The target is a bacterial DUF309 domain-containing protein.

Target sequence: MKKRTKTEVKIRNILSDILLTSIKASMSYSILHSLKVLCERILCTGKVDVRDIQECIDWKSVSRDSCFLSLFCVSPEGMVELREEFKGYGSYICSRVKSYWGFLSKELSADKGFLVDELKKGILLFNSGFYFECHEFLEDLWKRSEGREKEFLKGLIHACVAFYHLEYENYEGALGYLNRSYNNLKGFIPVFWGIDVKDFTRGLLNCVEVLRGSYVKERLVIPKLKVIS

Starting nanobody, numbered sequentially along the chain: QVQLAESGGGLVQAGGSLRLSCAASGRNFDILVMGWFRQAPGKERDFVAGIIVKDGIKYYADSVKGRFTITRDNYKNTLYLQMDSLKPEDTAVYYCKGIAVDLVTGKLELVWGQGTLVTVSS

Backbone model:
Amino acid sequence: MKKRTKTEVKIRNILSDILLTSIKASMSYSILHSLKVLCERILCTGKVDVRDIQECIDWKSVSRDSCFLSLFCVSPEGMVELREEFKGYGSYICSRVKSYWGFLSKELSADKGFLVDELKKGILLFNSGFYFECHEFLEDLWKRSEGREKEFLKGLIHACVAFYHLEYENYEGALGYLNRSYNNLKGFIPVFWGIDVKDFTRGLLNCVEVLRGSYVKERLVIPKLKVIS
Amino acid sequence: QVQLAESGGGLVQAGGSLRLSCAASGRNFDILVMGWFRQAPGKERDFVAGIIVKDGIKYYADSVKGRFTITRDNYKNTLYLQMDSLKPEDTAVYYCKGIAVDLVTGKLELVWGQGTLVTVSS
Repeated sequence: MKKRTKTEVKIRNILSDILLTSIKASMSYSILHSLKVLCERILCTGKVDVRDIQECIDWKSVSRDSCFLSLFCVSPEGMVELREEFKGYGSYICSRVKSYWGFLSKELSADKGFLVDELKKGILLFNSGFYFECHEFLEDLWKRSEGREKEFLKGLIHACVAFYHLEYENYEGALGYLNRSYNNLKGFIPVFWGIDVKDFTRGLLNCVEVLRGSYVKERLVIPKLKVIS
Repeated sequence: QVQLAESGGGLVQAGGSLRLSCAASGRNFDILVMGWFRQAPGKERDFVAGIIVKDGIKYYADSVKGRFTITRDNYKNTLYLQMDSLKPEDTAVYYCKGIAVDLVTGKLELVWGQGTLVTVSS
């Protein structure tokens, strides 16, 4: 089991807010792009002169952004740097921000048929491997849902949590949540909300079998959420 | 544009005190950081103290810690430097520096005041 530091958890929470804010409100991507540029420049030397990045950054938006203010500061000498608390985590932050930019610019682009349906945004987050972020996104949707939709979303949320635990090699935690997800979803087989539930739940059961200590040549395969048109 | 004007410099005996002021004026800007720098004769301009406007975090050069206090009046956009227990080594021209966002262009501006002379006699 890989252990997360308290600082890594704090960074994760700040960064997930950037992604979720960007996709929920259909906002301009300029803040996330600016953060990507900052991270790339700071990665080498720990700081960058604001004059060297002036044309790459929308400072009006960035200077007021809560995620920027949480992670970075502008020093009296005119340098942008990570706040002292987060120094040493530059590579982690940069990697996450670049992944989020790739997701927004290539998978969820407003210019390339941006998804309007909130469920489809959750599906895309899951299929892109953003399990922590997906679980937060779906919880927000779950709170506003009722009836069968609420139970279905709970099943998806449990799958997100399972695969998040798997990323940290918490196999016992992952197994527990996979079983909860299956139990929530089995009543929605074969299709619910346009999603192939039969295929997904089969994938969940295959993961359960692998994690119960069966020796299998193949790596564990995380199922995708498939939309039936 | 933002403009900075320092005041409060003068001659003081060692062990004495002075209070410097820096007034920020202009339209359509947000100040991110303000600070004081000083330049002694024949020396480079050195950092003295700074404040991050949003959260109030303060920075001090080691040579002035415990003797100098930086504060800011949010309503007047005025930066202050209280200098206590002054030493002859503190003799310099003191400059106010601001880093501001121009709200019309979206660009950062680095702005300096004209400076105010502080002389500490022994």

Structures and outcomes alike are computed predictions, and nothing here is measured in a lab.

## Variant 1: positions 50 and 52

With Gly50Val and Ile52Phe in CDR2, the nanobody is predicted to bind much worse than the starting design. Its Gly50 only grazes target Pro76, and its Ile52 lies lightly against target Cys73 and Val74. Both swaps add bulk where there may be little room, although the variant has no reliable pose in which to check this. The start remains the working design.

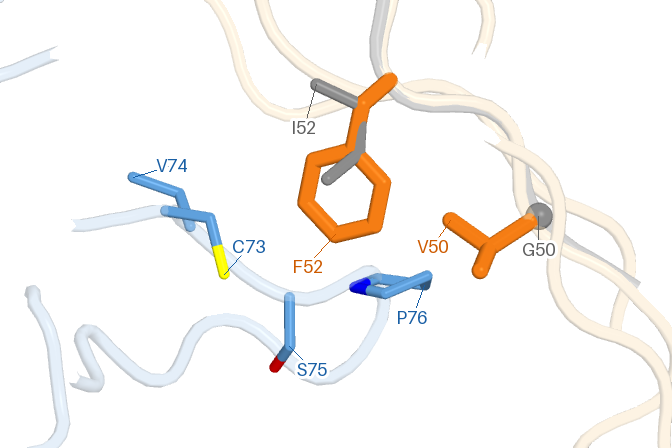
Gly50Val and Ile52Phe overlaid on the earlier pose near target Cys73, Val74 and Pro76, with old side chains gray, new ones orange and target residues blue. Dashes in these pictures mark polar contacts in a single prediction; a bond that most other predictions lack is treated as absent in the text.

## Variant 2: positions 30, 50 and 108

Asp30Trp, Gly50Ala and Leu108Phe together are predicted to be strongly deleterious and are dropped. In CDR1, tryptophan cannot keep Asp30's salt bridge to target Arg64. In CDR3, Leu108 rests against target Val50 and Trp59, where a rigid ring may fit poorly. The new contacts are too uncertain to tell which swap matters.

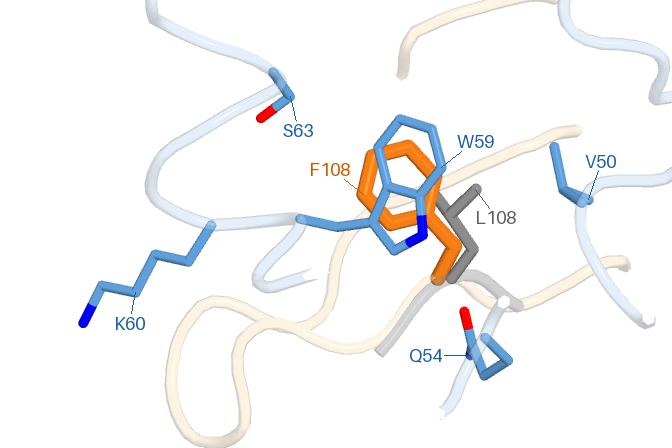
Leu108Phe overlaid on the earlier pose beside target Val50, Gln54 and Trp59.

## Variant 3: positions 30, 99 and 108

The combination of Asp30Asn, Ile99Leu and Leu108Glu is predicted to bind far worse, so the working design stands. Asn30 lacks the charge that pairs with target Arg64, and Leu99 reshapes a CDR3 side chain lying on target Val74. No dependable pose emerges, but placing Glu108's charge against the target's hydrophobic Val50 and Trp59 is a plausible cost.

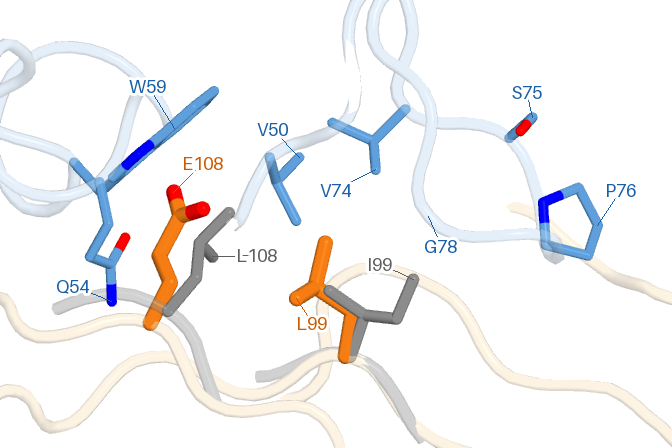
Leu108Glu and Ile99Leu overlaid on the earlier pose near target Val50, Trp59 and Val74.

## Variant 4: positions 106, 107 and 108

Gly106Gln, Lys107Ile and Leu108Gln are predicted to be highly deleterious as a set and are not kept. This CDR3 stretch makes two backbone hydrogen bonds, from Gly106 to target Trp59 and from Leu108 to target Gln54, which Lys107 also leans on. Losing the flexible glycine could distort the loop, and Gln108 is less suited to hydrophobic packing. The variant's placement is unresolved.

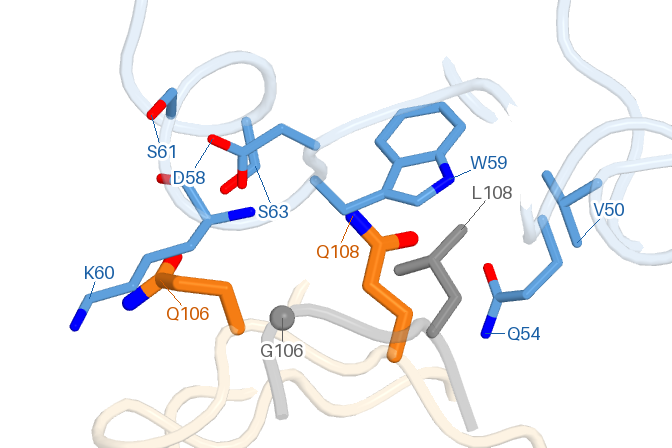
Leu108Gln and Gly106Gln overlaid on the earlier pose near target Val50, Gln54, Trp59 and Lys60.

## Variant 5: positions 33, 55 and 59

A variant carrying Val33Tyr, Asp55Glu and Tyr59Asp is predicted to bind much worse and is set aside. Binder Val33, in CDR1, fits against target Val74, Ser75 and Pro76, where tyrosine may be too large. In CDR2, Asp59 removes a ring that covers the same proline, while Glu55 lengthens the acid paired with target Arg83. These readings rest on the old contacts, since the new pose is uncertain.

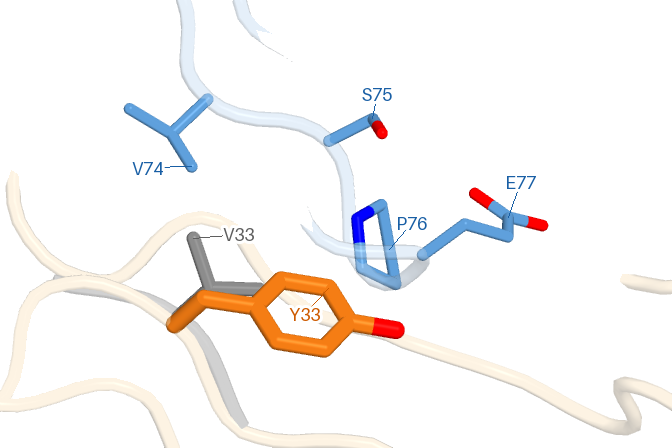
Val33Tyr overlaid on the earlier pose beside target Val74, Ser75 and Pro76.

## Variant 6: positions 57, 107 and 108

Ile57Ser, Lys107Glu and Leu108Thr are predicted to be very deleterious together, leaving the working design unchanged. Binder Ile57, in CDR2, has only a marginal contact with target Arg83. The CDR3 swaps look more disruptive, though no trustworthy pose confirms it: Glu107 reverses the charge beside target Gln54, and Thr108 offers less hydrophobic surface to target Val50 and Trp59.

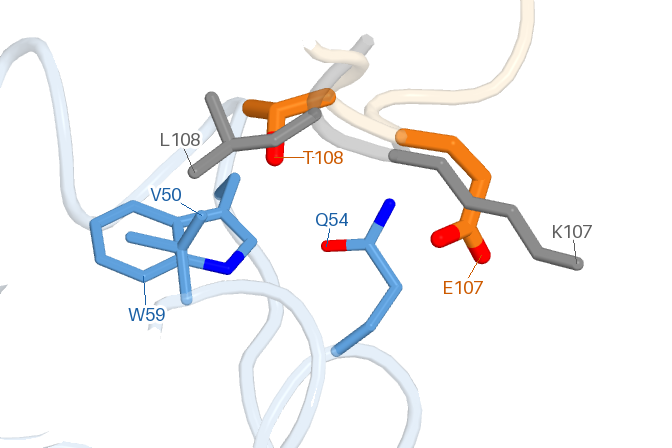
Leu108Thr and Lys107Glu overlaid on the earlier pose near target Val50, Gln54 and Trp59.

## Variant 7: positions 50, 54 and 107

With Gly50Pro, Lys54Pro and Lys107Arg, the nanobody is predicted to bind far worse, and the swaps are discarded. Arg107 preserves the positive charge beside target Gln54. The prolines, however, constrain the CDR2 backbone and remove the long Lys54 side chain that lies on target Leu69. A distorted CDR2 could explain why the model cannot place the variant convincingly.

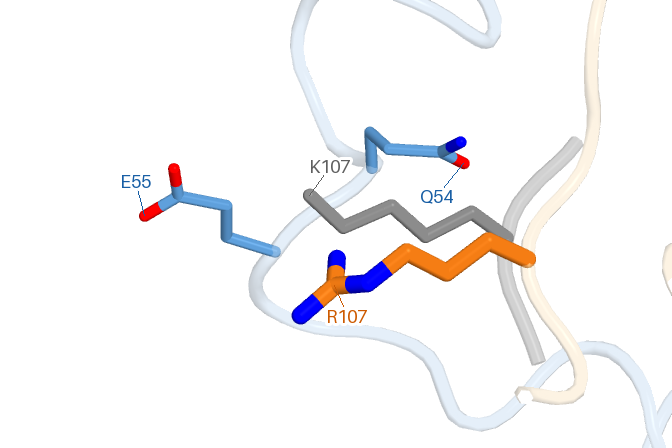
Lys107Arg overlaid on the earlier pose beside target Gln54 and Glu55.

## Variant 8: positions 99 and 107

Ile99Trp with Lys107Arg is predicted to bind better and becomes the working design. Where binder Ile99 touches target Val74, Trp99 reaches target Val50 and Gly78 and hydrogen bonds to the backbone of target Pro76. Tryptophan suits such a spot because it combines a broad hydrophobic face with a hydrogen bond donor.

Arg107 keeps the contact with target Gln54 and adds a salt bridge to target Glu55, while binder Val101 loses its packing against target Lys60. Either swap could account for the gain. Arg107's presence here also points to the prolines as the trouble in variant 7.

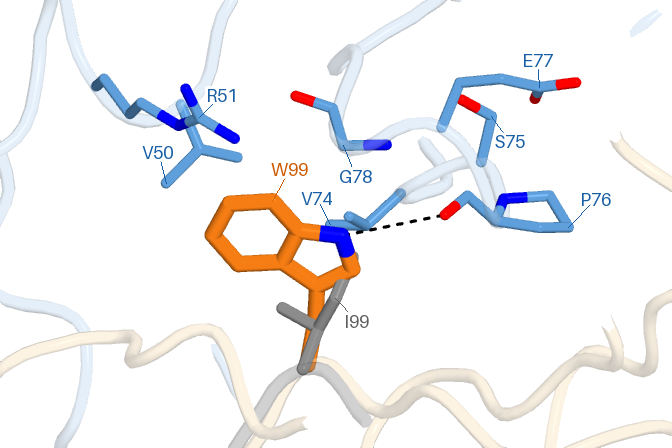
Ile99Trp among target Val50, Val74, Pro76 and Gly78.

## Variant 9: positions 55, 59 and 107

Asp55Ser, Tyr59Lys and Arg107Trp are predicted to be strongly deleterious and are not carried forward. They remove the charges behind two salt bridges, binder Asp55 to target Arg83 and binder Arg107 to target Glu55, along with the ring on target Pro76. Any of these losses could contribute, and no clear pose shows what replaces them.

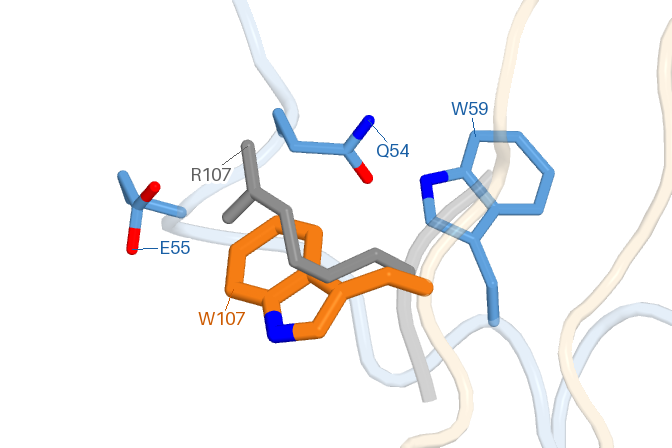
Arg107Trp overlaid on the earlier pose near target Gln54, Glu55 and Trp59.

## Variant 10: positions 32 and 108

Pairing Leu32Asn with Leu108Phe gives a nanobody predicted to bind much worse, so variant 8 stays in place. Binder Leu32, in CDR1, lies against target Ser63, and Leu108 now nestles among target Val50, Trp59 and Val74. As in variant 2, Phe108 comes with an unreliable pose, suggesting that hydrophobicity without the matching shape is not enough. The more polar Asn32 may also contribute.

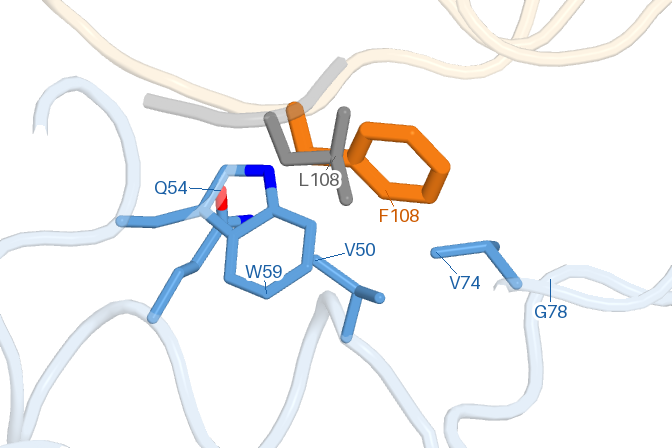
Leu108Phe near target Val50, Trp59 and Val74.

## Variant 11: positions 33, 103 and 107

Val33Lys, Leu103Ile and Arg107Lys are predicted to be highly deleterious, and none is kept. Lys33 brings a long, charged side chain to the largely nonpolar target Val74 to Pro76 segment. Ile103 branches close to the CDR3 backbone that hydrogen bonds to target Lys60, and Lys107 restores a residue that makes no salt bridge in the starting design. The variant's own contacts cannot be read with confidence.

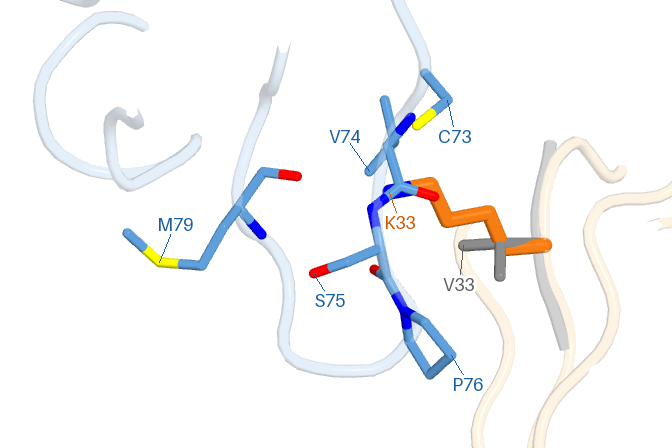
Val33Lys overlaid on the earlier pose beside target Val74, Ser75 and Pro76.

## Variant 12: positions 52, 54 and 110

Together, Ile52Asp, Lys54Tyr and Leu110Tyr are predicted to be beneficial, and all three enter the working design. Binder Ile52 only brushes target Val74, whereas Asp52 forms a salt bridge with target Arg83, joining binder Asp55 on that arginine. Tyr54 keeps the packing on target Leu69 and adds a hydrogen bond to target Ser70, a pair of jobs suited to a ring with a hydroxyl.

In CDR3, Tyr110 makes no lasting contact, giving up leucine's faint one with target Arg51. Elsewhere, binder Asp30 gains a hydrogen bond to target Ser63 and packing on Arg64, and binder Trp99 settles against target Pro76. The CDR2 swaps offer the likeliest explanation, but neither is tested alone.

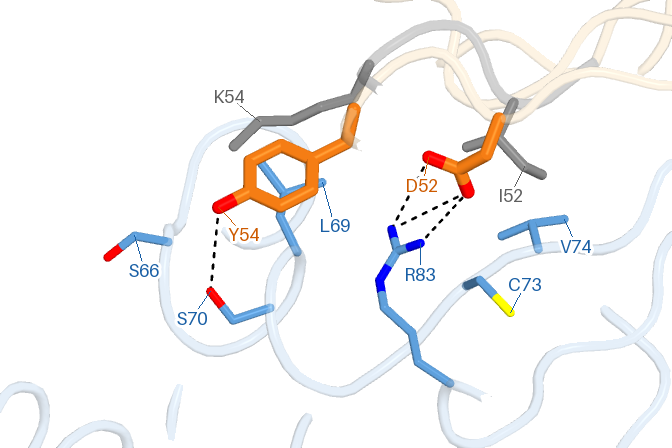
Lys54Tyr and Ile52Asp near target Leu69, Ser70 and Arg83.

## Variant 13: positions 30 and 52

With Asp30Glu and Asp52Arg, the nanobody is predicted to bind far worse, and variant 12 is retained. Arg52 replaces the salt bridge to target Arg83 with a like charge, which probably repels it. Glu30 stays acidic, but its extra length may upset the contacts with target Ser63 and Arg64. No credible pose separates the two effects.

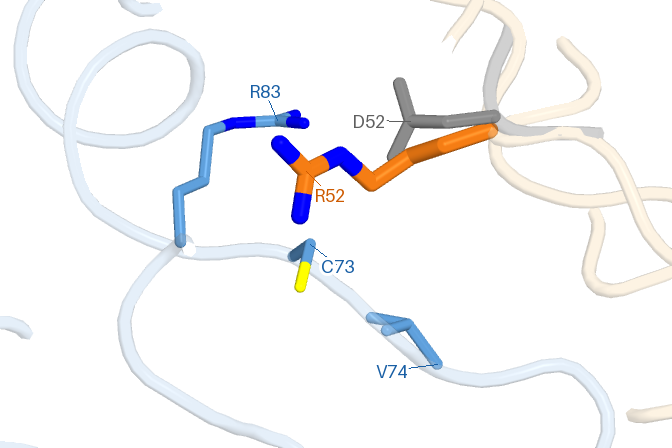
Asp52Arg overlaid on the earlier pose near target Cys73, Val74 and Arg83.

## Variant 14: positions 55, 103 and 106

Asp55Pro, Leu103Ile and Gly106Leu are predicted to be very deleterious and are dropped. Pro55 removes one of the acids on target Arg83, and Ile103 again alters the residue whose backbone bonds to target Lys60. Binder Gly106 now only skims target Gln54, Trp59 and Lys60, yet the loop may still need its small size or flexibility. The resulting pose is too uncertain to say.

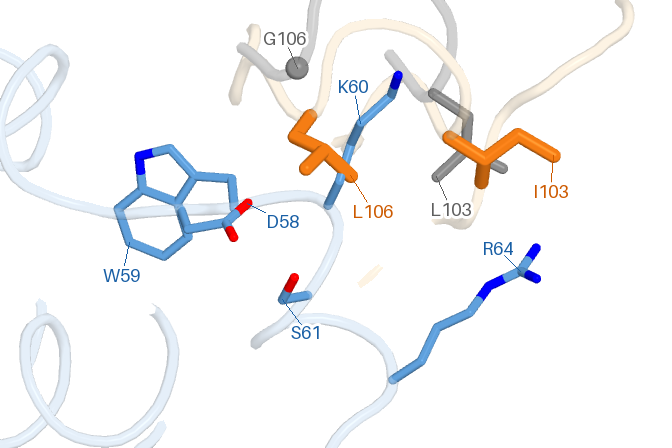
Gly106Leu and Leu103Ile overlaid on the earlier pose near target Trp59, Lys60 and Arg64.

## Variant 15: positions 33, 54 and 106

The set of Val33Tyr, Tyr54Leu and Gly106Val is predicted to bind much worse, so the working design holds. Leu54 might still cover target Leu69, but it has no hydroxyl for target Ser70. Tyr33 may again crowd the target's Val74 to Pro76 segment, and Val106 stiffens CDR3. Here too, the model finds no dependable placement.

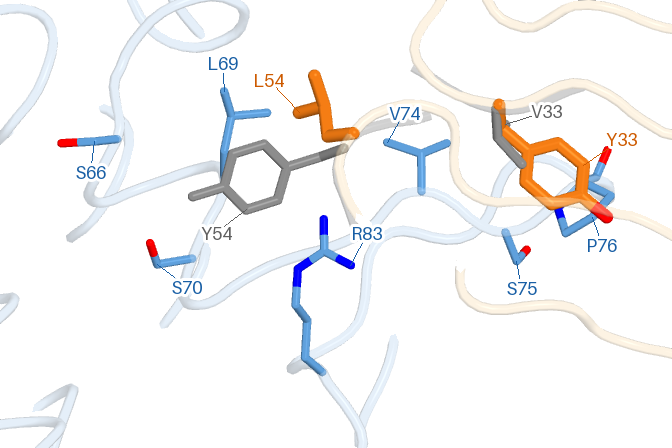
Val33Tyr and Tyr54Leu overlaid on the earlier pose near target Leu69, Ser70, Val74 and Pro76.

## Variant 16: positions 28, 30 and 57

Asn28Asp, Asp30Asn and Ile57Thr yield a nanobody predicted to bind better, which becomes the working design. Binder positions 28, in CDR1, and 57 have no persistent target contact before or after. Asn30 keeps the hydrogen bond to target Ser63 but loses both the salt bridge and the packing with target Arg64. The contacts do not explain the gain, although they suggest that this salt bridge is dispensable.

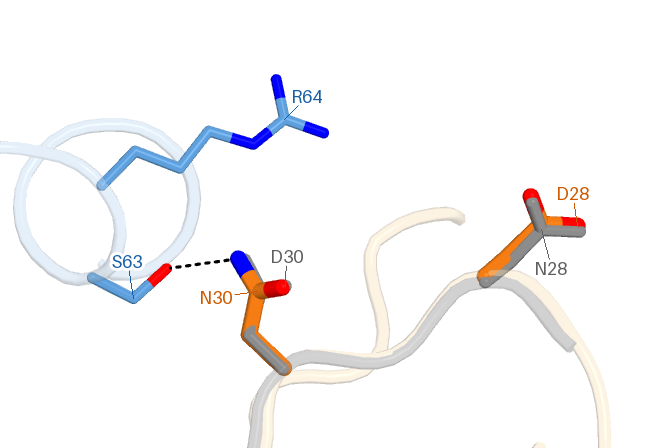
Asp30Asn and Asn28Asp near target Ser63 and Arg64.

## Variant 17: positions 33, 99 and 108

Val33Ala, Trp99Leu and Leu108Thr are predicted to be strongly deleterious and are not adopted. Ala33 hardly reaches the target Val74 to Pro76 segment. Leu99 still touches target Pro76 and Gly78, but loses tryptophan's hydrogen bond and its packing on target Val50, Val74 and Glu77. Thr108 keeps its contact with target Val50 and its backbone bond to Gln54, but trades packing on Trp59 for hydrogen bonds to Trp59 and Gln54.

Binder Asn30 and Leu32 also leave target Ser63, and binder Tyr59 leaves target Pro76. New contacts form from binder Leu32, Phe37 and Tyr110 to target Trp59, Glu77 and Asp49, respectively. These apparently cannot make up for three smaller side chains at the hydrophobic center.

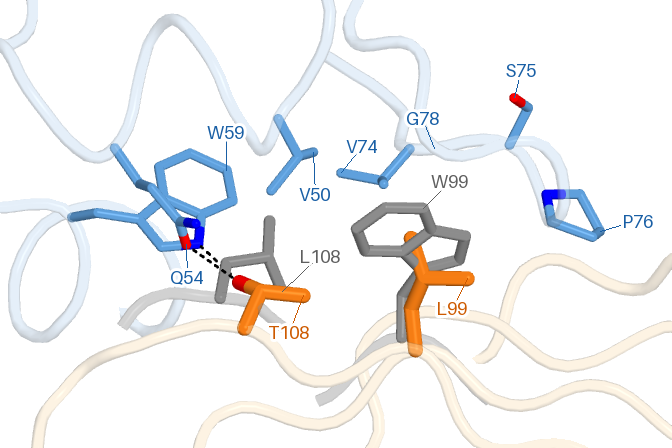
Trp99Leu and Leu108Thr near target Val50, Trp59, Val74 and Pro76.

## What the predictions favor

The best design overall is variant 16, which has a confidently modelled interface and is predicted to bind far better than the start. It carries Asn28Asp, Asp30Asn, Ile52Asp, Lys54Tyr, Ile57Thr, Ile99Trp, Lys107Arg and Leu110Tyr.

Final sequence: QVQLAESGGGLVQAGGSLRLSCAASGRDFNILVMGWFRQAPGKERDFVAGIDVYDGTKYYADSVKGRFTITRDNYKNTLYLQMDSLKPEDTAVYYCKGWAVDLVTGRLEYVWGQGTLVTVSS

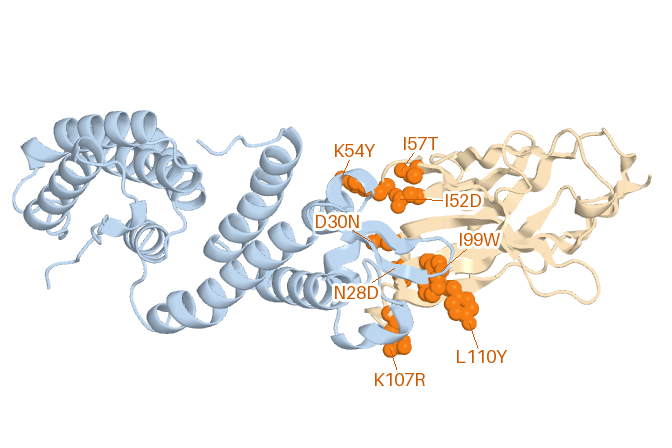
The whole final complex, with the target pale blue, the binder pale orange and side chains that differ from the start as orange spheres.

The predictions favor close hydrophobic packing over the target's Val74 to Gly78 segment and its Val50 and Trp59. Binder Val33, Tyr59, Trp99 and the framework residues Phe37 and Phe47 surround target Pro76, whose backbone takes hydrogen bonds from binder Lys97 and Trp99. Binder Leu108 covers target Val50 and Trp59, with help from Val101 on the tryptophan, while the CDR3 backbone bonds to target Gln54 and Lys60.

Around this center, the favored binder has acids at 52 and 55 for target Arg83, arginine at 107 for target Glu55, and tyrosine at 54 for target Leu69 and Ser70. Target Ser63 is served by binder Leu32 and a short hydrogen bonding side chain at 30, which need not be charged.

The predictions disfavor replacing binder Val33, Leu108, Gly50 or Gly106, putting proline in CDR2, removing either acid on target Arg83, or facing that arginine with a positive charge. Every variant changes several residues at once, so these preferences are inferences from combinations of swaps.